The target was the lasso peptide biosynthesis B2 protein from Sphingomonas; the sequence used may be one domain of it.

Target sequence: MYFRLRDGLYHCQAGRRVIFLDLIHDRYFALPQACGSAFQKLVSRRGEGFDGAHEALSLLIGRGNLIETLVPDGSLSATVIHSVEIDHQARKLPTVHMPTLALALYWELIISIQLRSRALSAVIRRAAEIPSQSRLGSPATGSRLSRMVSAFEYTAFVFGRTNRCLARSLAMFSFCRARGVPVHFVIGVRSDPFAAHAWVQKDAVVLNDTAEQVNLYTPILVLE
Starting binder sequence: MPKYEDDGDYLRVMFPLPNGDEVVFEFDKEKVTPEAIKEAEEIVKNSSEEELEEKLKEFSKRVGASKVMLFKDGVMSFYLPNFELRN

Co-folded model of the target and the binder:
């Protein structure tokens, strides 16, 4: 007997708490200690049930978050991404590439509108479905990335920076994806105090924030 | 019966519920209005158990720069508009 997570649930261990992100219901929740311990045991067993699992996980089963199944699947796998080691320090006074800035402004505007008018799950799904341009063997990929990252430093003069990590990060991810530059959009959480943050990274490099800041958080959702 | 707590940049308003449950609102002190606090009180006072979570979620989306937490039956749920970050 195996268990799987309902679609739209993501999880991580943040400090002493197991935290879930429920994209469908647009909320986070933290498990009580005993249920969290049982859940991590289930994760380590790749979804295989154990004696007492139904009682220990009754909160998740009763809410429909865990579903019994006959075969294992990968829904319980923890999020895996490179630990952030360094940040992309934009050049002081970078040269503004005006066409890139115009596109960055467009993407941040459209993402901001979507976040106000649509469910988070729909915005994230649309970003993940953006057709990616293939640029095989292009030596300009690093230069293009640098211009896109720098452009978002300037969009802050139009849209502001406060309370915008989600919009800015989804816009940067979406722009990079549309231009064929592979990056990861990350949502991270912490439990002391409970908070969430969003950023964009490539390998071990955070592109739109400091390594110090993002390392306060544990990744819970990653888009590629 | 709410309890107020000043946390530097934030005003925390805590509403006890039956059975040891609790609702906690954190507001940005520079943006919070008396109307927002009054609305928070009305939601907690007047909502049934079935509708409370949805009203809290809708409130958190509309009243920006706030964090809403619901402690119920041993589960802490929280609603974070725009993933606000403390710097």

All structures and all binding outcomes reported here were computed, not measured in an experiment.

### Step 1: Lys57→Leu and Val75→Tyr

The binder bearing Lys57→Leu and Val75→Tyr was predicted to engage the target less tightly than the starting design, which remained the running best. Lys57, on helix 2, had hydrogen-bonded through its side chain to the backbone of the target's His25; Leu57 only packed against the target's Asp26. On strand 5, Val75 had packed on the target's Phe29 and Leu59. Tyr75 kept both, added Arg63, and hydrogen-bonded to the backbone of Leu59 and Leu60. The loss of a polar partner at position 57 may have outweighed these gains, but the two substitutions were not separated.

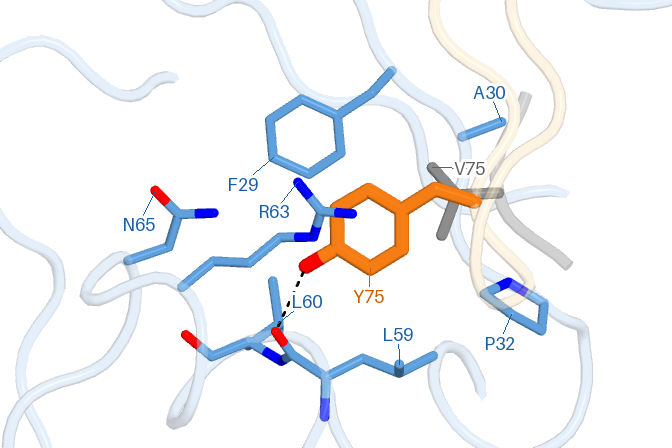
Close-up of Val75→Tyr, with the old side chain in gray, the new one in orange, and the target's Phe29, Ala30, Pro32, Leu59, Leu60, Arg63 and Asn65 in blue. Each close-up shows one of several predicted models, with close polar atoms joined by dashes; the text follows the consensus of the predictions, so the two can differ.

### Step 2: Lys57→Gln, Tyr79→Phe and Glu84→Gln

The predicted consequence of Lys57→Gln, Tyr79→Phe and Glu84→Gln was preserved binding, about level with the running best, which was kept. Gln57 lost the hydrogen bond to His25 and lay against Asp26 instead. On strand 5, Phe79 still packed on the target's Arg27, as Tyr79 had, which suggests that the ring mattered more there than the hydroxyl. In the C-terminal loop, Glu84 had packed on the target's Asn163, while Gln84 made only marginal contact with it. The binder's Glu53 also stopped packing on Arg27.

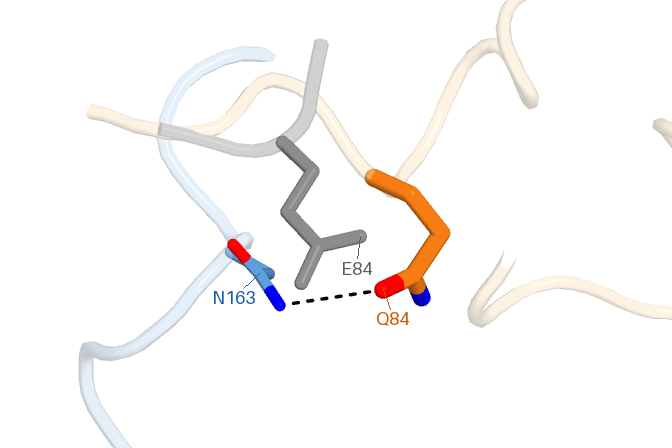
Close-up of Glu84→Gln near the target's Asn163, with the old binder laid onto the new pose.

### Step 3: Glu53→Asp, Lys61→Arg and Val75→Ser

With Glu53→Asp, Lys61→Arg and Val75→Ser applied, binding to the target was presumably reduced, and the running best stayed in place. On helix 2, Asp53 kept the salt bridge that Glu53 had formed with the target's Arg27, but not the packing. Arg61 grazed a new set of target residues, Leu115, Arg116, Arg118 and Ala119, where Lys61 had grazed Asp26. Ser75 exchanged the packing of Val75 on Phe29 and Leu59 for a hydrogen bond to Arg63. A small polar side chain probably suited that greasy pair poorly, though the other two substitutions may have contributed.

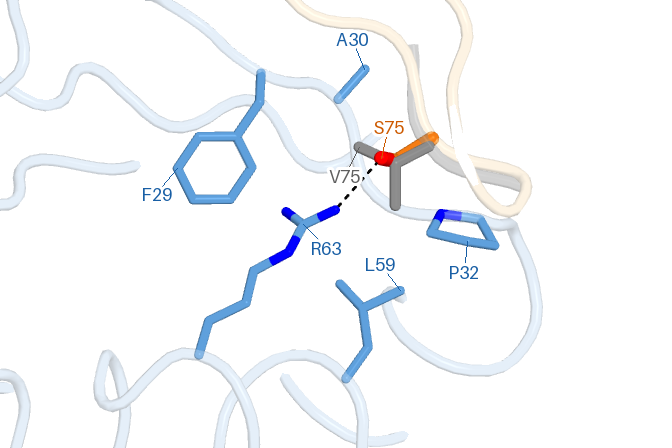
Close-up of Val75→Ser, with the target's Phe29, Ala30, Pro32, Leu59 and Arg63.

### Step 4: Phe78→Leu, Asn82→Asp and Arg86→His

The binder bearing Phe78→Leu, Asn82→Asp and Arg86→His was predicted to engage the target far less tightly than the running best, which was retained. Phe78, on strand 5, had paired backbone to backbone with the target's Tyr28 and packed its ring on Tyr28 and Phe194. Asn82 and Arg86, both in the loop after the strand, had made only slight contact. The model could not place the variant reliably, so its new contacts cannot be read. Losing the aromatic ring at position 78 is a plausible cause, but not an isolated one.

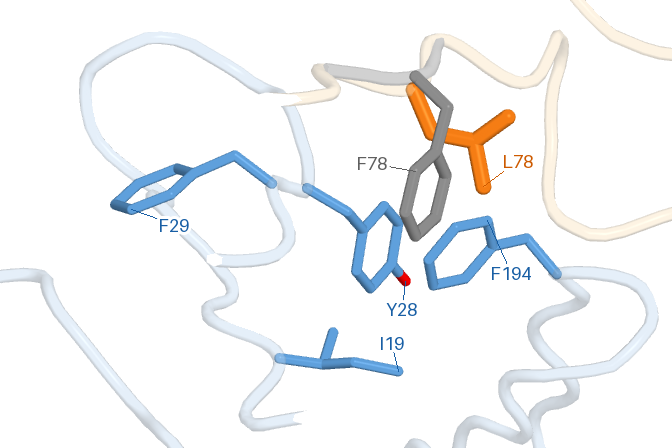
Close-up of Phe78→Leu, with the target's Ile19, Tyr28, Phe29 and Phe194.

### Step 5: Lys61→Phe and Leu85→Ala

The predicted consequence of Lys61→Phe and Leu85→Ala was preserved binding, and the running best did not change. Phe61, on helix 2, had no lasting contact with the target; Lys61 had offered little more than a brush against Asp26. In the C-terminal loop, Ala85 still packed on the target's His197, as Leu85 had. That suggests the larger side chain added little at this position. Glu53 lost its packing on Arg27, with no visible penalty in the prediction.

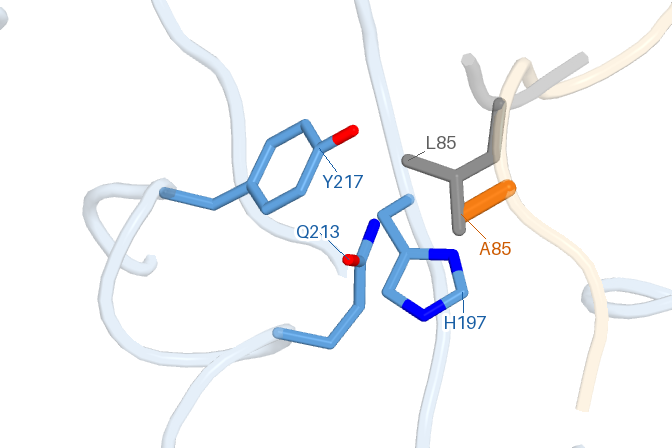
Close-up of Leu85→Ala, with the target's His197, Gln213 and Tyr217.

### Step 6: Glu84→Leu and Leu85→Ser

With Glu84→Leu and Leu85→Ser applied, binding to the target was presumably enhanced, and both substitutions were carried forward. Glu84 had packed only on Asn163. Leu84 packed on the target's Cys165, Leu166, Ala196, His197 and Ala198, a largely nonpolar group that probably favored a greasy side chain over a charged one. Ser85 gave up the packing on His197 but hydrogen-bonded to the backbone of Ala196 through both its own backbone and its side chain. The two substitutions came together, so the gain cannot be divided between them.

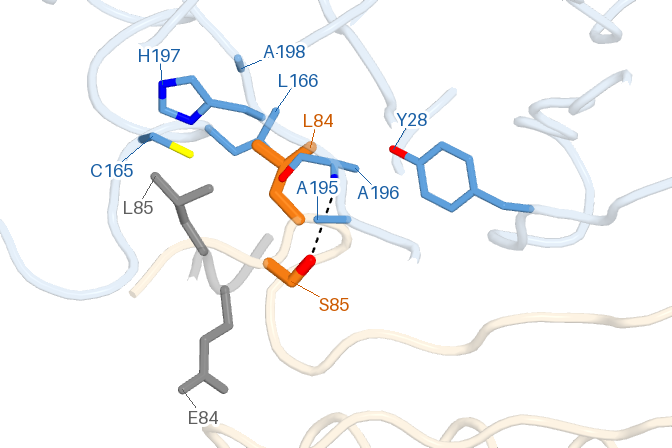
Close-up of Glu84→Leu and Leu85→Ser, with the old binder laid onto the new pose and the target's Tyr28, Cys165, Leu166, Ala195, Ala196, His197 and Ala198 drawn.

### Step 7: Phe78→Asn and Asn82→Gln

The binder bearing Phe78→Asn and Asn82→Gln was predicted to engage the target far less tightly than the running best, which was kept. Asn78 retained the backbone pairing with Tyr28 and some packing on Phe194, but no longer packed on Tyr28. Gln82 reached the target's Leu115, and Val75 and Met76 picked up Pro32 and Phe194, while Leu80 lost Phe194. The backbone pairing was evidently not enough by itself; a small polar side chain was probably a poor stand-in for the ring between two aromatic residues.

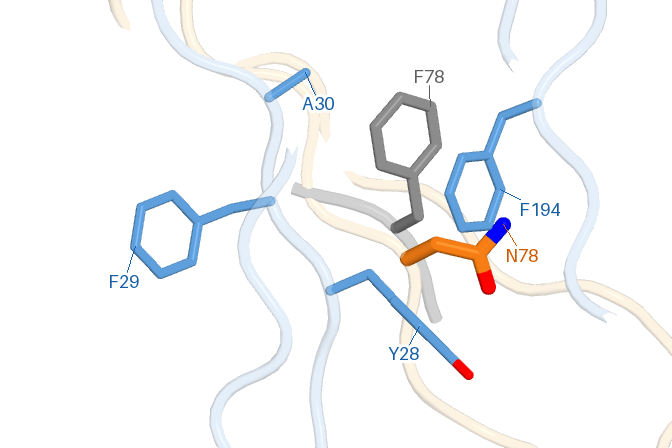
Close-up of Phe78→Asn, with the target's Tyr28, Phe29, Ala30 and Phe194.

### Step 8: Lys57→Thr, Asp73→Pro and Phe83→His

The predicted consequence of Lys57→Thr, Asp73→Pro and Phe83→His was severely weakened binding, so the running best stood. In that design, Lys57 hydrogen-bonded to the backbone of His25 and packed on Asp26, and Asp73, in a loop, lightly touched Leu59. Phe83, in the C-terminal loop, packed on the target's Leu21, Asp26, Tyr28, Leu120 and Leu166, and its backbone hydrogen-bonded to Tyr28. No trustworthy pose emerged for the variant. A more polar histidine may have fitted this mostly greasy pocket badly, but any of the three substitutions could be responsible.

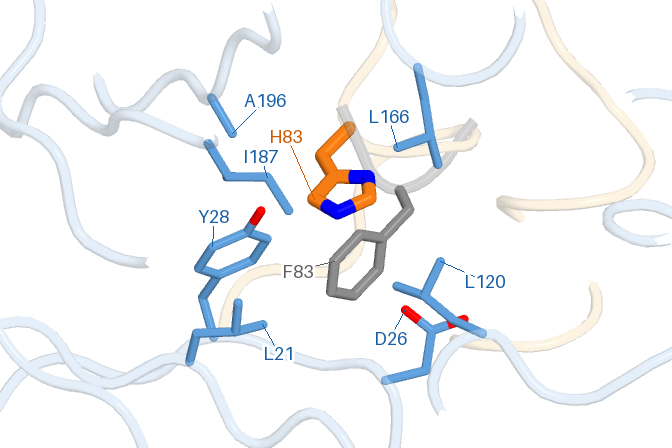
Close-up of Phe83→His, with the target's Leu21, Asp26, Tyr28, Leu120, Leu166, Ile187 and Ala196.

### Step 9: Phe78→Tyr and Phe83→Val

With Phe78→Tyr and Phe83→Val applied, binding to the target was presumably maintained, and the running best was unchanged. Tyr78 reproduced every listed contact of Phe78: the backbone pairing with Tyr28 and the packing on Tyr28 and Phe194. Val83, in contrast, lost the whole set held by Phe83 and retained only a slight touch on Ala196. The contacts do not explain why so large a loss left the prediction level.

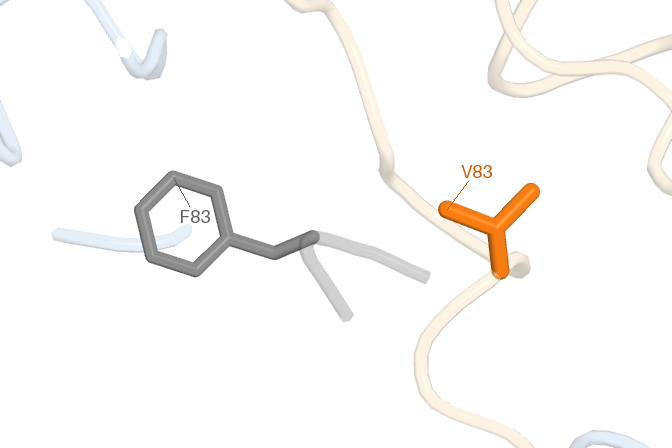
Close-up of Phe83→Val, with the old binder laid onto the new pose and no target residue close enough to be drawn.

### Step 10: Phe78→Tyr and Phe83→Ile

The binder bearing Phe78→Tyr and Phe83→Ile was predicted to engage the target more tightly than the running best, and both substitutions were carried forward. Tyr78 again matched Phe78 contact for contact. Ile83 packed on Leu21, Asp26, Tyr28 and Leu120 and kept the backbone hydrogen bond to Tyr28, giving up only Leu166. Since Step 9 differed solely at position 83, the comparison isolates isoleucine as better than valine there, probably because the larger side chain fills more of the pocket. The contacts do not show why this pair surpassed the two phenylalanines.

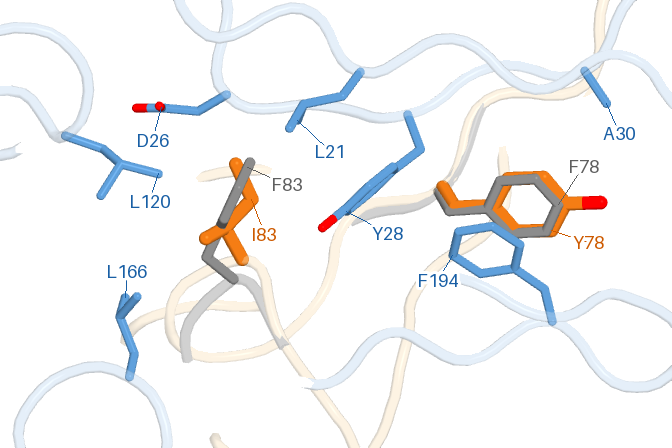
Close-up of Phe83→Ile and Phe78→Tyr, with the target's Leu21, Asp26, Tyr28, Ala30, Leu120, Leu166 and Phe194.

### Step 11: Lys57→Glu, Lys67→Gly and Tyr78→Trp

The predicted consequence of Lys57→Glu, Lys67→Gly and Tyr78→Trp was severely weakened binding, and the running best was retained. Glu57 lost the hydrogen bond to the backbone of His25. Gly67, on strand 4, has no side chain to replace the hydrogen bond Lys67 had made to the backbone of Phe194. Trp78 kept its backbone pairing with Tyr28 but packed on Ala30 and Phe194 rather than Tyr28 and Phe194. The binder shifted on the target, and backbone hydrogen bonds from Ile83 and Ser85 disappeared. Losing both lysines' polar contacts probably hurt, but the share of each substitution is unknown.

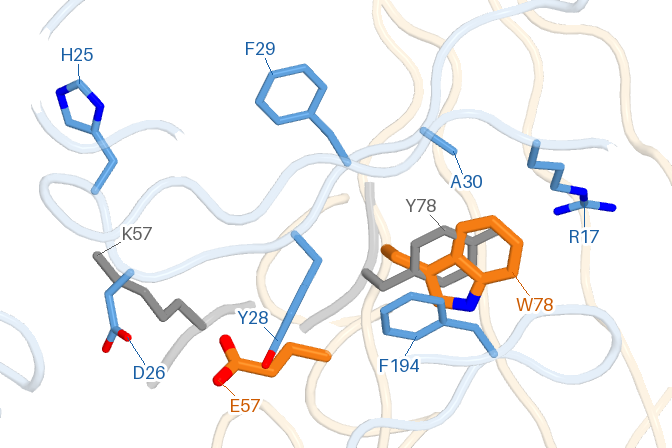
Close-up of Tyr78→Trp and Lys57→Glu, with the target's Arg17, His25, Asp26, Tyr28, Phe29, Ala30 and Phe194.

### Step 12: Ser77→Phe and Leu80→Asp

With Ser77→Phe and Leu80→Asp applied, binding to the target was presumably reduced, and the running best was kept. Ser77, on strand 5, had hydrogen-bonded to Arg27; Phe77 packed on Arg27, Phe29 and Arg63. Leu80, in the following loop, had packed on Tyr28 and Phe194, whereas Asp80 held no lasting contact. The pose moved: Asp73 gained a salt bridge with Arg63, while Ile83 lost Leu21, Asp26 and its hydrogen bond to Tyr28. A charged side chain in place of leucine beside two aromatic residues is the likelier liability.

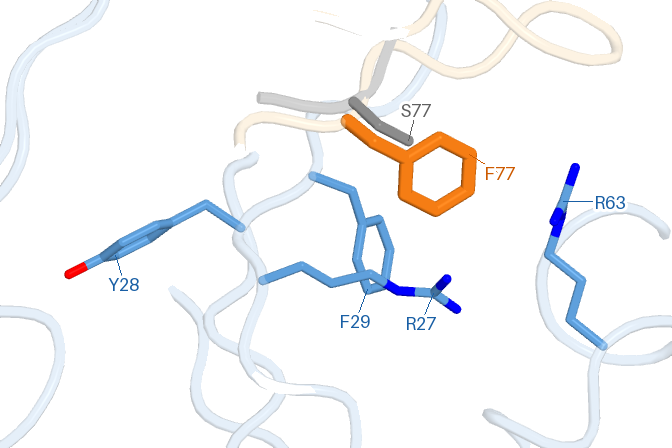
Close-up of Ser77→Phe, with the target's Arg27, Tyr28, Phe29 and Arg63.

### Step 13: Lys57→Glu, Tyr78→Leu and Leu84→Lys

The binder bearing Lys57→Glu, Tyr78→Leu and Leu84→Lys was predicted to engage the target far less tightly than the running best, which stayed in place. The substitutions removed the hydrogen bond of Lys57 to His25, the ring of Tyr78 against Tyr28 and Phe194, and the greasy side chain of Leu84 against Cys165, Leu166, Ala196, His197 and Ala198. The variant's pose was too uncertain for its contacts to be interpreted. Swapping a nonpolar residue for a charged one at position 84 may have been costly, but nothing here isolates it.

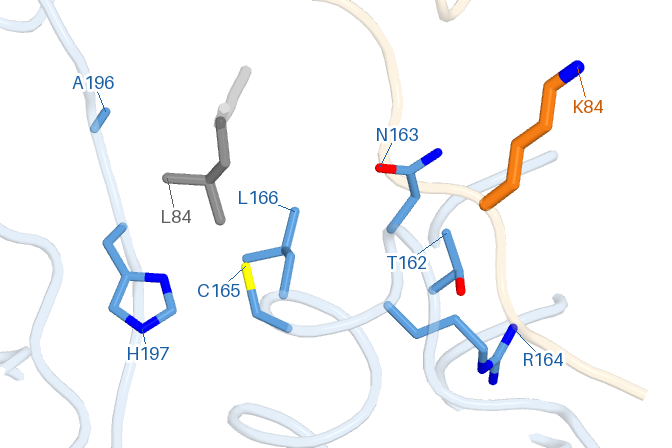
Close-up of Leu84→Lys, with the variant laid onto the earlier design's pose and the target's Thr162, Asn163, Arg164, Cys165, Leu166, Ala196 and His197 drawn.

### Step 14: Asp7→Lys, Arg12→Tyr and Val75→Ile

The predicted consequence of Asp7→Lys, Arg12→Tyr and Val75→Ile was strengthened binding, and all three substitutions were carried forward. Positions 7 and 12, on strands 1 and 2, had no lasting contact with the target before or after. Ile75 kept the packing of Val75 on Phe29 and Leu59 and extended it to Arg63, plausibly because its side chain is slightly larger. It is the only one of the three with a visible change at the interface, though the others may have contributed indirectly.

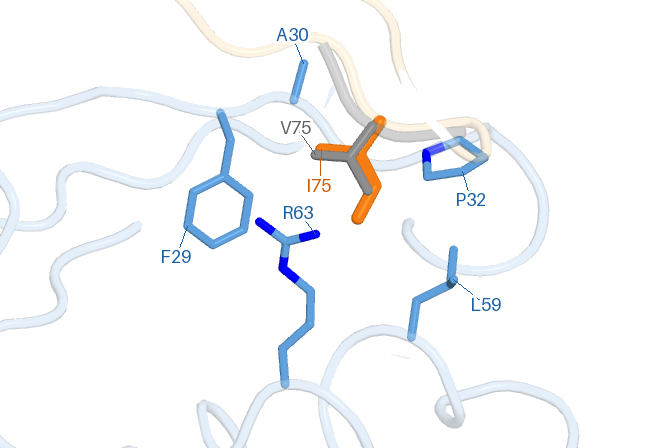
Close-up of Val75→Ile, with the target's Phe29, Ala30, Pro32, Leu59 and Arg63.

### Step 15: Met14→His, Ser60→Val and Ser77→Phe

With Met14→His, Ser60→Val and Ser77→Phe applied, binding to the target was presumably enhanced, and the set was carried forward. His14, on strand 2, and Val60, on helix 2, made no lasting contact, like the residues they replaced. Phe77 gave up the hydrogen bond of Ser77 to Arg27 and packed on Arg27, Phe29 and Arg63, as it had in Step 12. Glu53 also regained packing on Arg27. The broad aromatic surface of Phe77 probably helped, although its effect was not isolated.

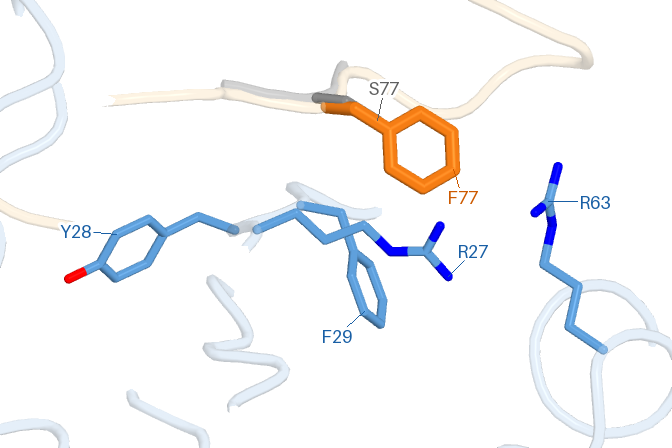
Close-up of Ser77→Phe, with the target's Arg27, Tyr28, Phe29 and Arg63.

### Step 16: Lys57→Arg, Tyr79→Ile and Leu84→Met

The binder bearing Lys57→Arg, Tyr79→Ile and Leu84→Met was predicted to engage the target far less tightly than the running best, which was retained. Arg57 hydrogen-bonded to the backbone of Asp26 instead of His25. Ile79 lost the packing of Tyr79 on Arg27, and Asn87 lost a backbone hydrogen bond to Asn163. Met84 kept all the contacts of Leu84 and added Ile187. The missing ring at position 79 may have contributed, but these contact changes look modest beside so large a predicted drop.

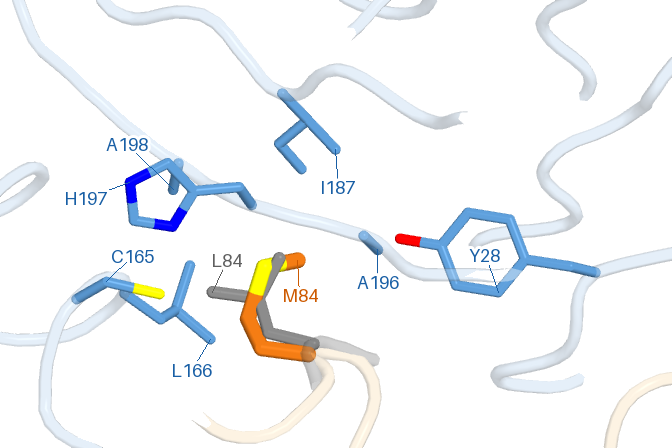
Close-up of Leu84→Met, with the target's Tyr28, Cys165, Leu166, Ile187, Ala196, His197 and Ala198.

### Step 17: Asp73→Tyr and Leu80→Ile

The predicted consequence of Asp73→Tyr and Leu80→Ile was weakened binding, and the running best again stood. Tyr73 packed on Arg63 but could not replace the salt bridge that Asp73 had formed with it. Ile80 kept the packing of Leu80 on Tyr28 and Phe194. Ile75 and Phe77 both lost Arg63, and Asn87 lost a backbone hydrogen bond to Asn163. Removing the negative charge opposite Arg63 is the likelier cause, though the substitutions were made together.

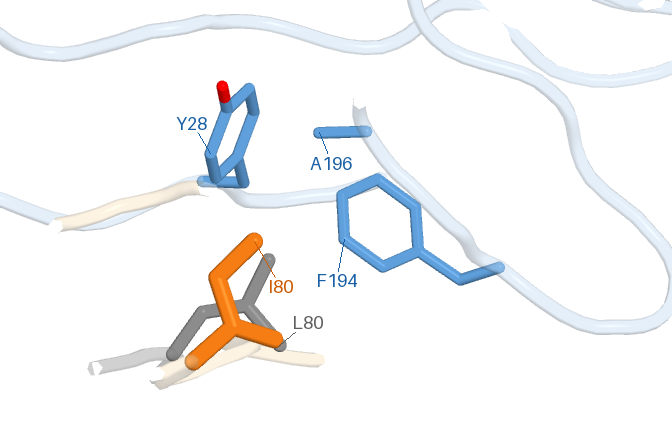
Close-up of Leu80→Ile, with the target's Tyr28, Phe194 and Ala196.

### Final design

The overall best was the design from Step 15, predicted to bind far more tightly than the starting design.

Final binder sequence: MPKYEDKGDYLYVHFPLPNGDEVVFEFDKEKVTPEAIKEAEEIVKNSSEEELEEKLKEFVKRVGASKVMLFKDGIMFYYLPNILSRN

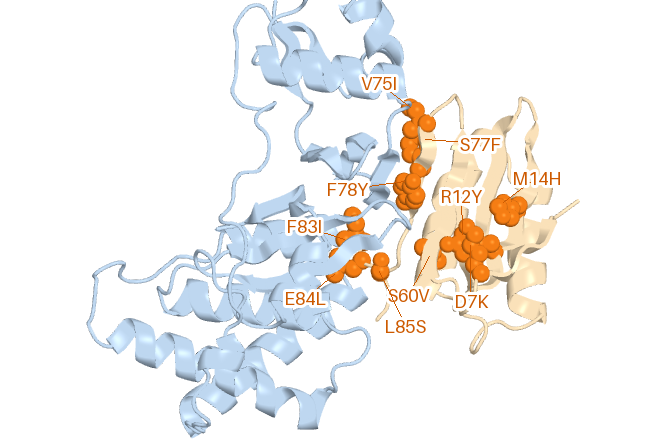
The whole final complex, with the target in pale blue, the binder in pale orange, and the side chains that differ from the start shown as orange spheres.

### What this target wants from a binder

The predictions favor a strand 5 that pairs with the target's Tyr28 and Ala30 through its backbone and presents nonpolar and aromatic side chains. Position 78 favored phenylalanine or tyrosine against Tyr28 and Phe194; leucine, asparagine and tryptophan all appeared in sets with large predicted losses. Position 75 favored a mid-sized branched residue, with isoleucine in a gaining set and serine and tyrosine in losing ones. Phenylalanine at 77 suited the surface formed by Arg27, Phe29 and Arg63, provided its neighbors were compatible. An aromatic residue at 79 kept contact with Arg27.

In the C-terminal loop, isoleucine was favored over valine at 83, the clearest single comparison. Leucine at 84 suited the nonpolar patch around Leu166 and Ala196, while lysine and methionine there came with large losses in mixed sets. Serine at 85 offered hydrogen bonds to Ala196. Leucine at 80 is best kept: aspartate lost its contacts, and isoleucine fared worse only alongside a change at 73.

Charge mattered at the edges. Glu53 and Asp73 paired with Arg27 and Arg63, and Lys57 and Lys67 reached the backbone of His25 and Phe194. No replacement of Lys57 accompanied a gain, though glutamine was tolerated. The main things to avoid are polar or charged side chains facing the greasy patches and the loss of these charged partners, with the caution that most substitutions were tested in combination.